# Editing an antibody Fv against ribonuclease VapC

Target, ribonuclease VapC (residues written without a prefix): MRFVDANVFIYVLVGSPREDYETARRILRRIEGGEEAITSTAILQEVIDWLEYNGRRREVGDFLKAVNSYLTLRKASPTWEDMLSALDRMEEADLDYVDALTLQIMAREGVEEIYSNDRDFDRVPGVRRIWR

Starting Fv (heavy chain H: and light chain L:, each numbered sequentially): VH: QVQLQQSDAELVKPGASVKISCKASGYILPRDRIHWVKQKPEQGLEWIGYINPNSGRTKYNEKFKGKATLTADKSSSTAYMQLNSLTSEDSAVYFCKMNHDDYWGQGTTLTVSS VL: DIVMTQSQKFMSTSLGNRVSVTCKASQNIGSNLAWFQQKPGQSPKTLIYSASTRASGVPDRFTGSGSGTDFTLTINNVQSEDLAEYFCQQYANRSWTFGGGTKLEIK

Folding the sequences together gives this model.
């Protein structure tokens, strides 16, 4: 099972650059086809914030409906304990807080692989970044 | 493809300041960083620092603290690098690059001439 | 800082030959290494990232290998358009450092 990072959703929403869009689209099609995957409500919030910031607020409802339609995509919510524990992870691999929180949720859920174009995850021992 | 367009070459006098721009032609993702790199012909490449245009968060190479100031305008998808107290050692080509992009900006040549 | 060393400043070869450009990190960086090509008068272009993954559009004749501290860019079947300088870069943290570069000359 693999965690789905925000950039997977965003590349599909943007449609560019072409290669990143095509990669992200293939990832989501595998999940639509029944691949078990997980994301977090923090990641989905980041996508929503990005839509609003870019003048695309009217698409938020449709985005959430699309995510809800992925039957094999689980949505984990951060706990307060996750938020506190993520601080230790920020320094471990020189990560932004959102990345560190993602790693904490992945650890709690027993997930070792992440769909992401963010090469920062390549610095994390025990985590395998997938961009294909 | 995200393209980075940098401002034109500059010819300036010692002691002046200059502000170089780097405009992204596409969307900037929430955790994207724009990095700045200095290149002198025989000294290779030096990392100056980065900015996340969304948060304004920066990190600098210690060598360039006080020399370079990185800013960004989210609404125009533009990052800026200001170089202060210019000397001949600041004459170089300056590049910007997205952290995940495989292409660099076209470069901005700065000439500091006495 | 993580020091990146390219001991070969210049290399000369003929069309069709194979060349290897080396890069050494001062500490273990895993596979967090990129190679890029800079042709005269142009911006750098990424050839390889993650030590061995070719960037999009990069010919198969470019291959990257190594991990930890020792890395190699191999150019098979050298073409005239490969006249360039080749740099390694570590991104094991967000404070990038670069090798000194290797200029490839084609006879």

All structures and binding effects described here are predicted by computation, not measured in a laboratory.

## H:K59R and L:N93D

The first mutant combines H:K59R with L:N93D and is predicted to be neutral. In CDR-H2, arginine makes the same salt bridge to D94 that lysine did. In CDR-L3, L:N93 only grazes D94 and R123, while its replacement rests against D94, bringing negative charges together. Closer contact and repulsion may offset each other. The starting design remains the incumbent, the best design so far.

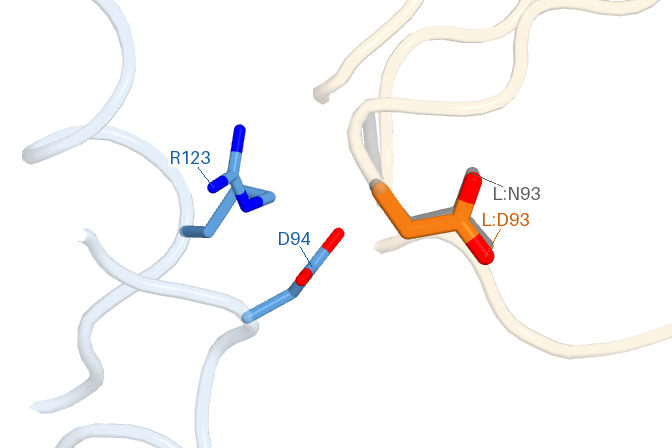
L:N93D beside D94 and R123, with the old side chain in gray, the new one in orange and target residues in blue. Throughout, dashed lines are the polar contacts of just the one model drawn; the text counts only contacts that most of the models share.

## L:R94V

Predicted affinity rises with L:R94V. The CDR-L3 arginine hydrogen-bonds to D94 and forms salt bridges with D94 and D96, but it also lies near the positive R123. Valine keeps only the packing against D94. Meanwhile, H:R33 gains a salt bridge to D94 and a hydrogen bond to its backbone, and L:S50 loses its hydrogen bond to D122.

A plausible reading is that the edit relieves crowding among positive charges and lets the heavy chain take over D94. This mutant becomes the incumbent.

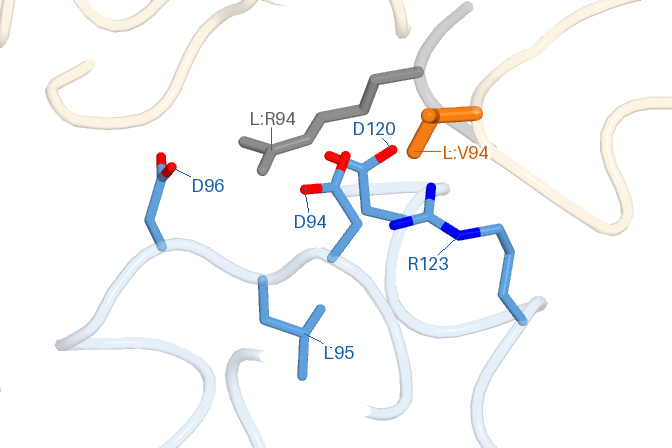
L:R94V with target residues D94, L95, D96, D120 and R123.

## H:R33N and L:N93Q

Together, H:R33N and L:N93Q are expected to reduce affinity sharply. H:R33, in CDR-H1, forms salt bridges with D94, D96 and D120, whereas the short, neutral asparagine hardly reaches this acidic patch. The hydrogen bond from H:N52 to D96 also disappears. Both L:N93 and L:Q93 merely brush R123, so the lost heavy-chain charge is the likelier cause, although neither edit is tested alone. Both are dropped.

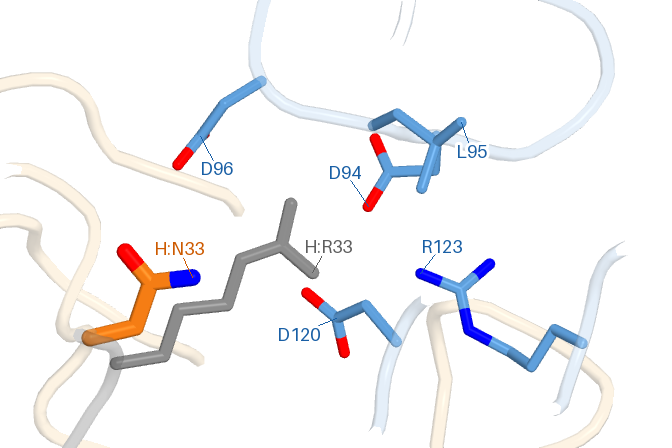
H:R33N with D94, L95, D96, D120 and R123 of the target.

## H:N99T and L:V94N

H:N99T with L:V94N leaves predicted affinity about where it was. In CDR-H3, threonine gives up the faint contacts that H:N99 makes with D118, R119 and D120. L:N94 retains the valine's packing on D94 and adds hydrogen bonds to D94 and R123, while H:R33 loses its bond to the D94 backbone. The new bonds may do little more than replace those made with water or other partners. The incumbent stands.

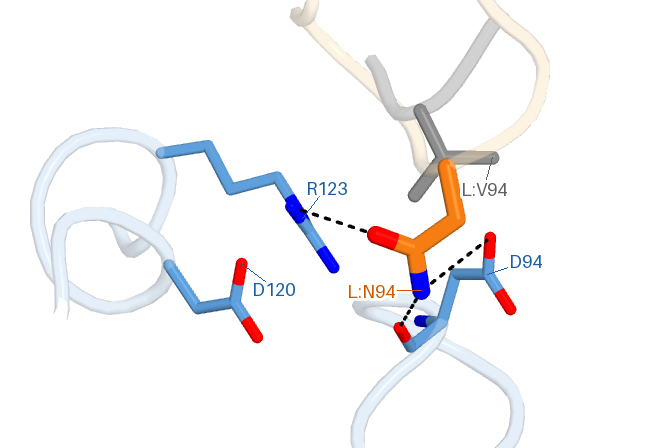
L:V94N shown with D94, D120 and R123.

## H:R31H and H:H100Q

The mutant carrying H:R31H and H:H100Q is predicted to be strongly deleterious. H:R31 reaches from CDR-H1 into an acidic cluster, forming salt bridges with D5, E46 and D99. Histidine, shorter and mostly uncharged, hydrogen-bonds to E46 and touches V98 but makes none of those bridges. In CDR-H3, both H:H100 and H:Q100 have only marginal target contact. This points to the missing arginine as the main cost, and neither edit is kept.

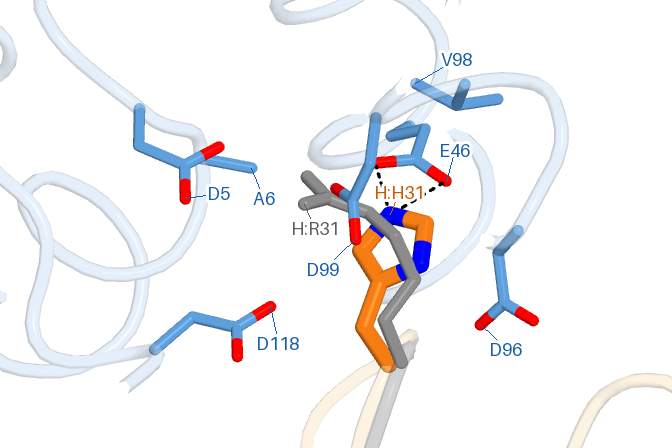
H:R31H among D5, E46, D96, V98, D99 and D118.

## L:A92Q and L:N93L

The neighboring CDR-L3 edits L:A92Q and L:N93L are predicted to be neutral as a pair. Both positions only skim R123, before and after. They appear to lie at the rim of the interface, where a longer polar side chain or a hydrophobic one finds little to engage. The incumbent is unchanged.

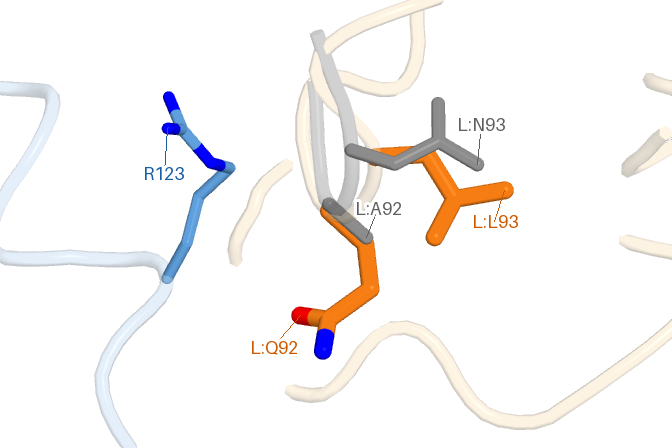
L:A92Q and L:N93L next to R123.

## H:R33K and H:D101G

Combining H:R33K with H:D101G is expected to enhance affinity. Lysine preserves the salt bridges to D96 and D120, lets go of D94 and, in this model, avoids the arginine's close approach to R123. In CDR-H3, neither H:D101 nor H:G101 has much contact with the target, but the adjacent H:H100 now settles against N7, N117 and D118.

Glycine may let the loop fit more closely, and removing an aspartate may suit this largely acidic surface. The contributions of the two edits cannot be separated, and both pass into the new incumbent.

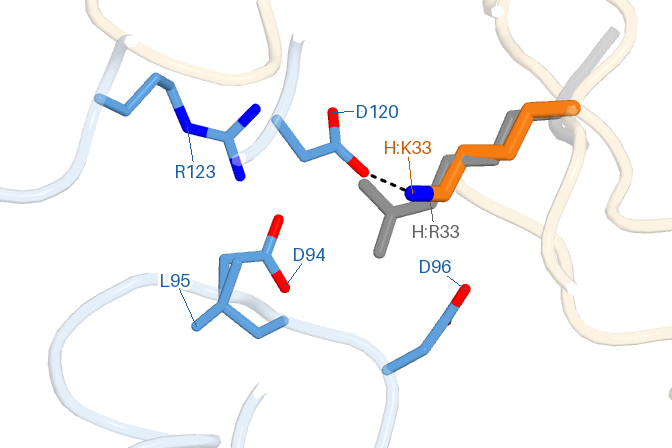
H:R33K shown with D94, L95, D96, D120 and R123.

## H:P30R and L:Y49D

Predicted affinity falls steeply with H:P30R and L:Y49D. H:P30, in CDR-H1, nestles against I10, E46 and W50. Arginine lies against Y53 instead, and nearby H:Y27 loses its hold on V14, S16 and W50. In the light-chain framework, aspartate maintains the tyrosine's contact with R119 and adds a salt bridge to R129. Disruption of CDR-H1 probably outweighs anything that bridge offers, though the pairing leaves this uncertain. The mutant is set aside.

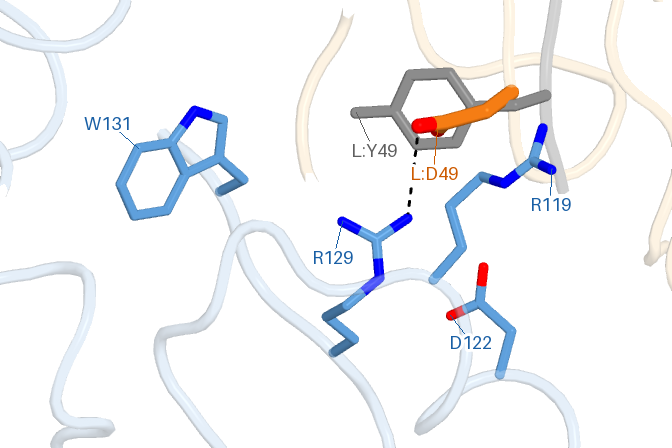
L:Y49D with R119, D122, R129 and W131.

## H:N99H and H:H100R

The CDR-H3 edits H:N99H and H:H100R bring a large drop in predicted affinity. H:H99 gains a hydrogen bond to D120, which the asparagine scarcely touched. H:R100 forms a salt bridge with D118 but gives up the histidine's packing on N7 and N117, and H:Y103 loses its contacts with P17 and D20. The new polar contacts look favorable and do not explain the result, so the larger side chains may fit the loop poorly. The incumbent stays.

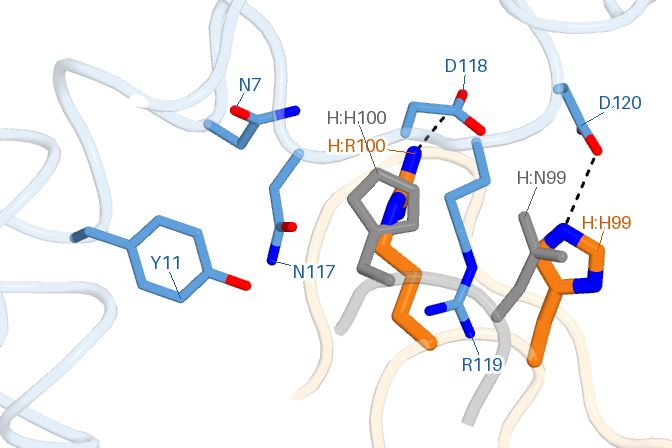
H:H100R and H:N99H with N7, Y11, N117, D118, R119 and D120.

## H:Y27F and L:A92G

H:Y27F paired with L:A92G is predicted to be deleterious. In CDR-H1, H:Y27 lies against I10, V14 and W50 and hydrogen-bonds to the backbone of S16. Phenylalanine keeps that packing and extends it to Y11, S16 and P17, but it has no hydroxyl, and the bond is lost. In CDR-H3, contacts with N7, N117 and D20 also go. Since L:G92 is as peripheral as the alanine was, the hydroxyl may be what matters, though added flexibility from glycine cannot be excluded. Neither edit carries forward.

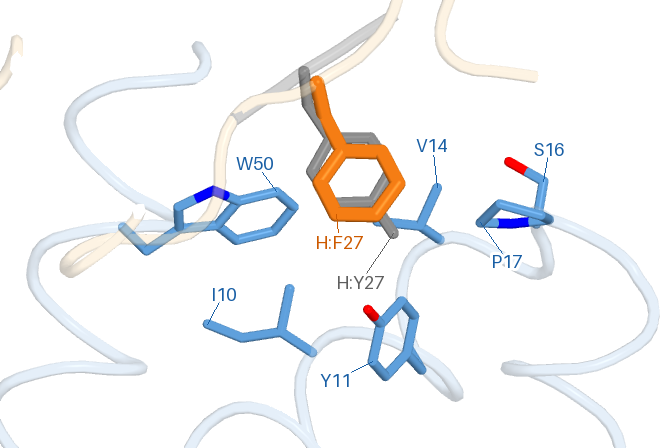
H:Y27F with I10, Y11, V14, S16, P17 and W50.

## H:Y27N and H:P30M

A mutant with H:Y27N and H:P30M is expected to reduce affinity greatly. Of the tyrosine's partners, asparagine keeps only V14. Methionine loses the proline's fit against I10 and W50 and just brushes E46. H:L29 also parts from Y11, and H:R31 loses a salt bridge to D118. This hydrophobic patch seems to need the shapes of an aromatic ring and a compact, rigid proline. Both edits are discarded.

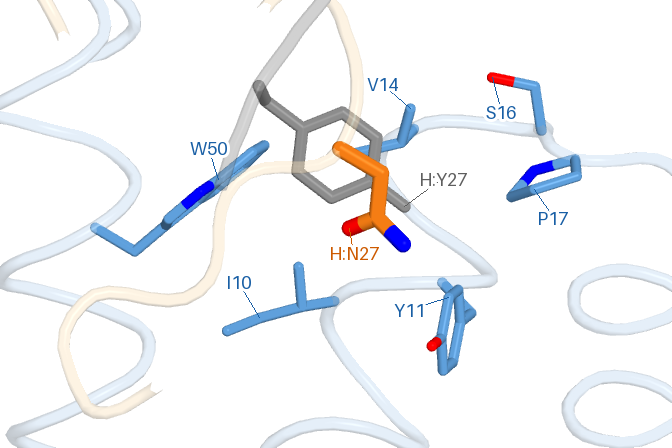
H:Y27N shown with I10, Y11, V14, S16, P17 and W50.

## H:H100I and L:S50Y

H:H100I together with L:S50Y is predicted to be beneficial. Isoleucine holds on to N117 and D118, though not N7. In CDR-L2, tyrosine lies against D122, which serine hardly reached, and L:Y91 gains contact with R119 and a hydrogen bond to D122.

The improvement comes even though H:R31 loses its bridge to D118, and H:K33 loses its bridge to D96 and sits near R123. Broader light-chain contact may more than repay these costs, but neither edit can be credited alone. This mutant takes over as the incumbent.

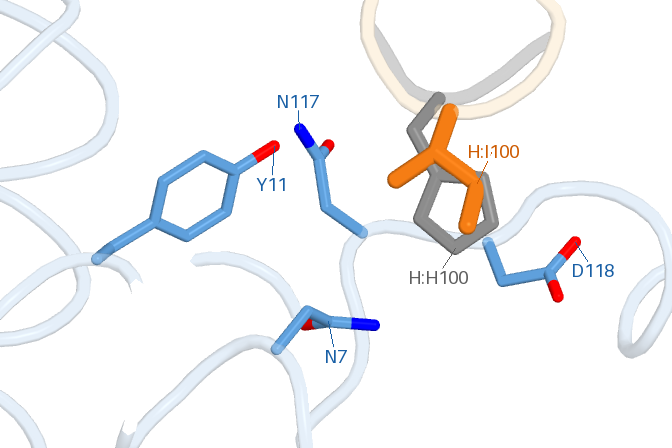
H:H100I with N7, Y11, N117 and D118.

## H:K59T

Predicted affinity is essentially unchanged by H:K59T. Although this CDR-H2 lysine forms a salt bridge with D94 in the starting design, it makes only glancing contact in the incumbent, as does threonine. Its charge appears dispensable in this setting. The edit is not adopted.

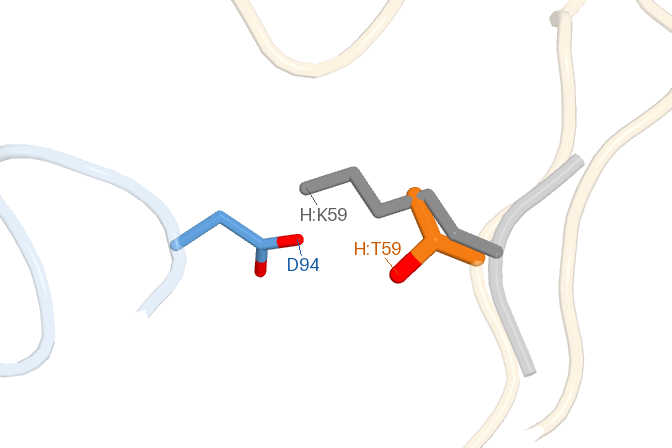
H:K59T near D94.

## H:R31F

On its own, H:R31F is predicted to be severely deleterious. Arginine bridges to D5, E46 and D99 and rests against D96 and V98, while phenylalanine finds no stable contact with the target. The surrounding loop rearranges too, with H:Y27 losing V14 and S16 and H:I28 moving against Y11 and S16. This single edit isolates the importance of H:R31, most likely because a neutral ring cannot satisfy clustered carboxylates. The incumbent keeps its arginine.

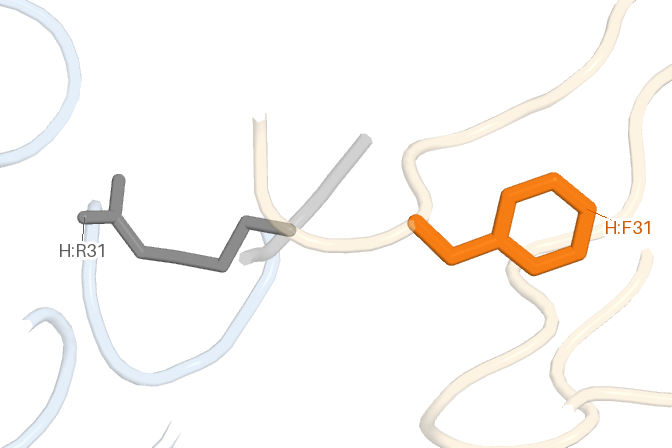
H:R31F with the old binder laid onto the new pose, where no target residue is near enough to draw.

## H:G101F and L:S56E

With H:G101F and L:S56E, predicted affinity falls. Phenylalanine adds packing against Y11 and P17, where glycine only grazed N117. In CDR-L2, glutamate still touches E19 but replaces the serine's hydrogen bond with a close approach of like charges. That repulsion is a plausible cause, as is the loss of glycine's flexibility in CDR-H3. The incumbent is retained.

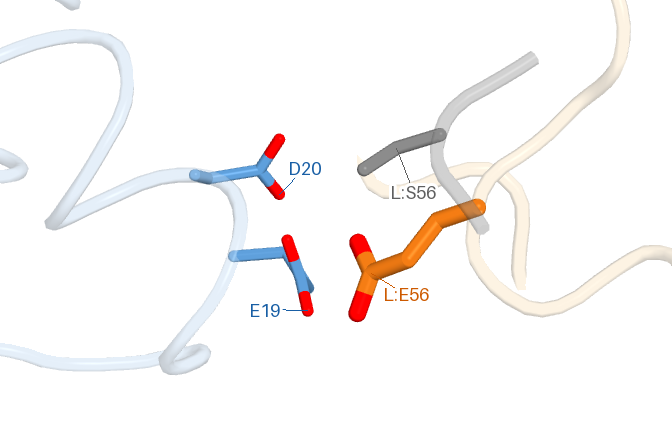
L:S56E beside E19 and D20.

## The final design

The best design overall carries H:R33K, H:H100I, H:D101G, L:S50Y and L:R94V. It is predicted to bind far better than the starting Fv, and its interface is modelled with confidence.

Final sequence: VH: QVQLQQSDAELVKPGASVKISCKASGYILPRDKIHWVKQKPEQGLEWIGYINPNSGRTKYNEKFKGKATLTADKSSSTAYMQLNSLTSEDSAVYFCKMNIGDYWGQGTTLTVSS VL: DIVMTQSQKFMSTSLGNRVSVTCKASQNIGSNLAWFQQKPGQSPKTLIYYASTRASGVPDRFTGSGSGTDFTLTINNVQSEDLAEYFCQQYANVSWTFGGGTKLEIK

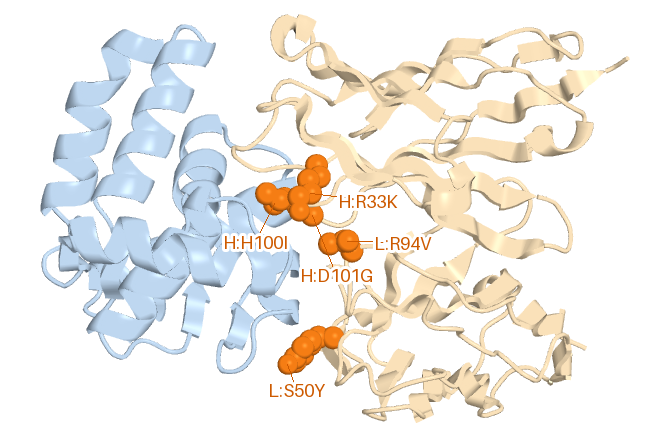
The whole final complex, with the target in pale blue, the binder in pale orange and side chains that differ from the start as orange spheres.

## What VapC wants from a binder

The predictions favor an interface anchored by CDR-H1. The clearest preference is for arginine at H:31, facing D5, E46 and D99. Paired edits also support tyrosine at H:27 and proline at H:30 against the patch around I10, V14 and W50, and a positive side chain at H:33 near D120.

Around that anchor, the models favor a smaller, uncharged residue over arginine at L:94, where valine and asparagine fare similarly. Glycine at H:101 is favored together with lysine at H:33, and isoleucine at H:100 together with a tyrosine at L:50 that reaches D122. H:59, L:92 and L:93 appear to offer little.

The predictions argue against removing the positive charges at H:31 and H:33, disturbing CDR-H1 packing, or enlarging H:99 and H:100 together. More tentatively, they disfavor an acid at L:56 beside E19. An added salt bridge or hydrogen bond is no assurance of higher predicted affinity, especially when neighboring loop contacts are lost.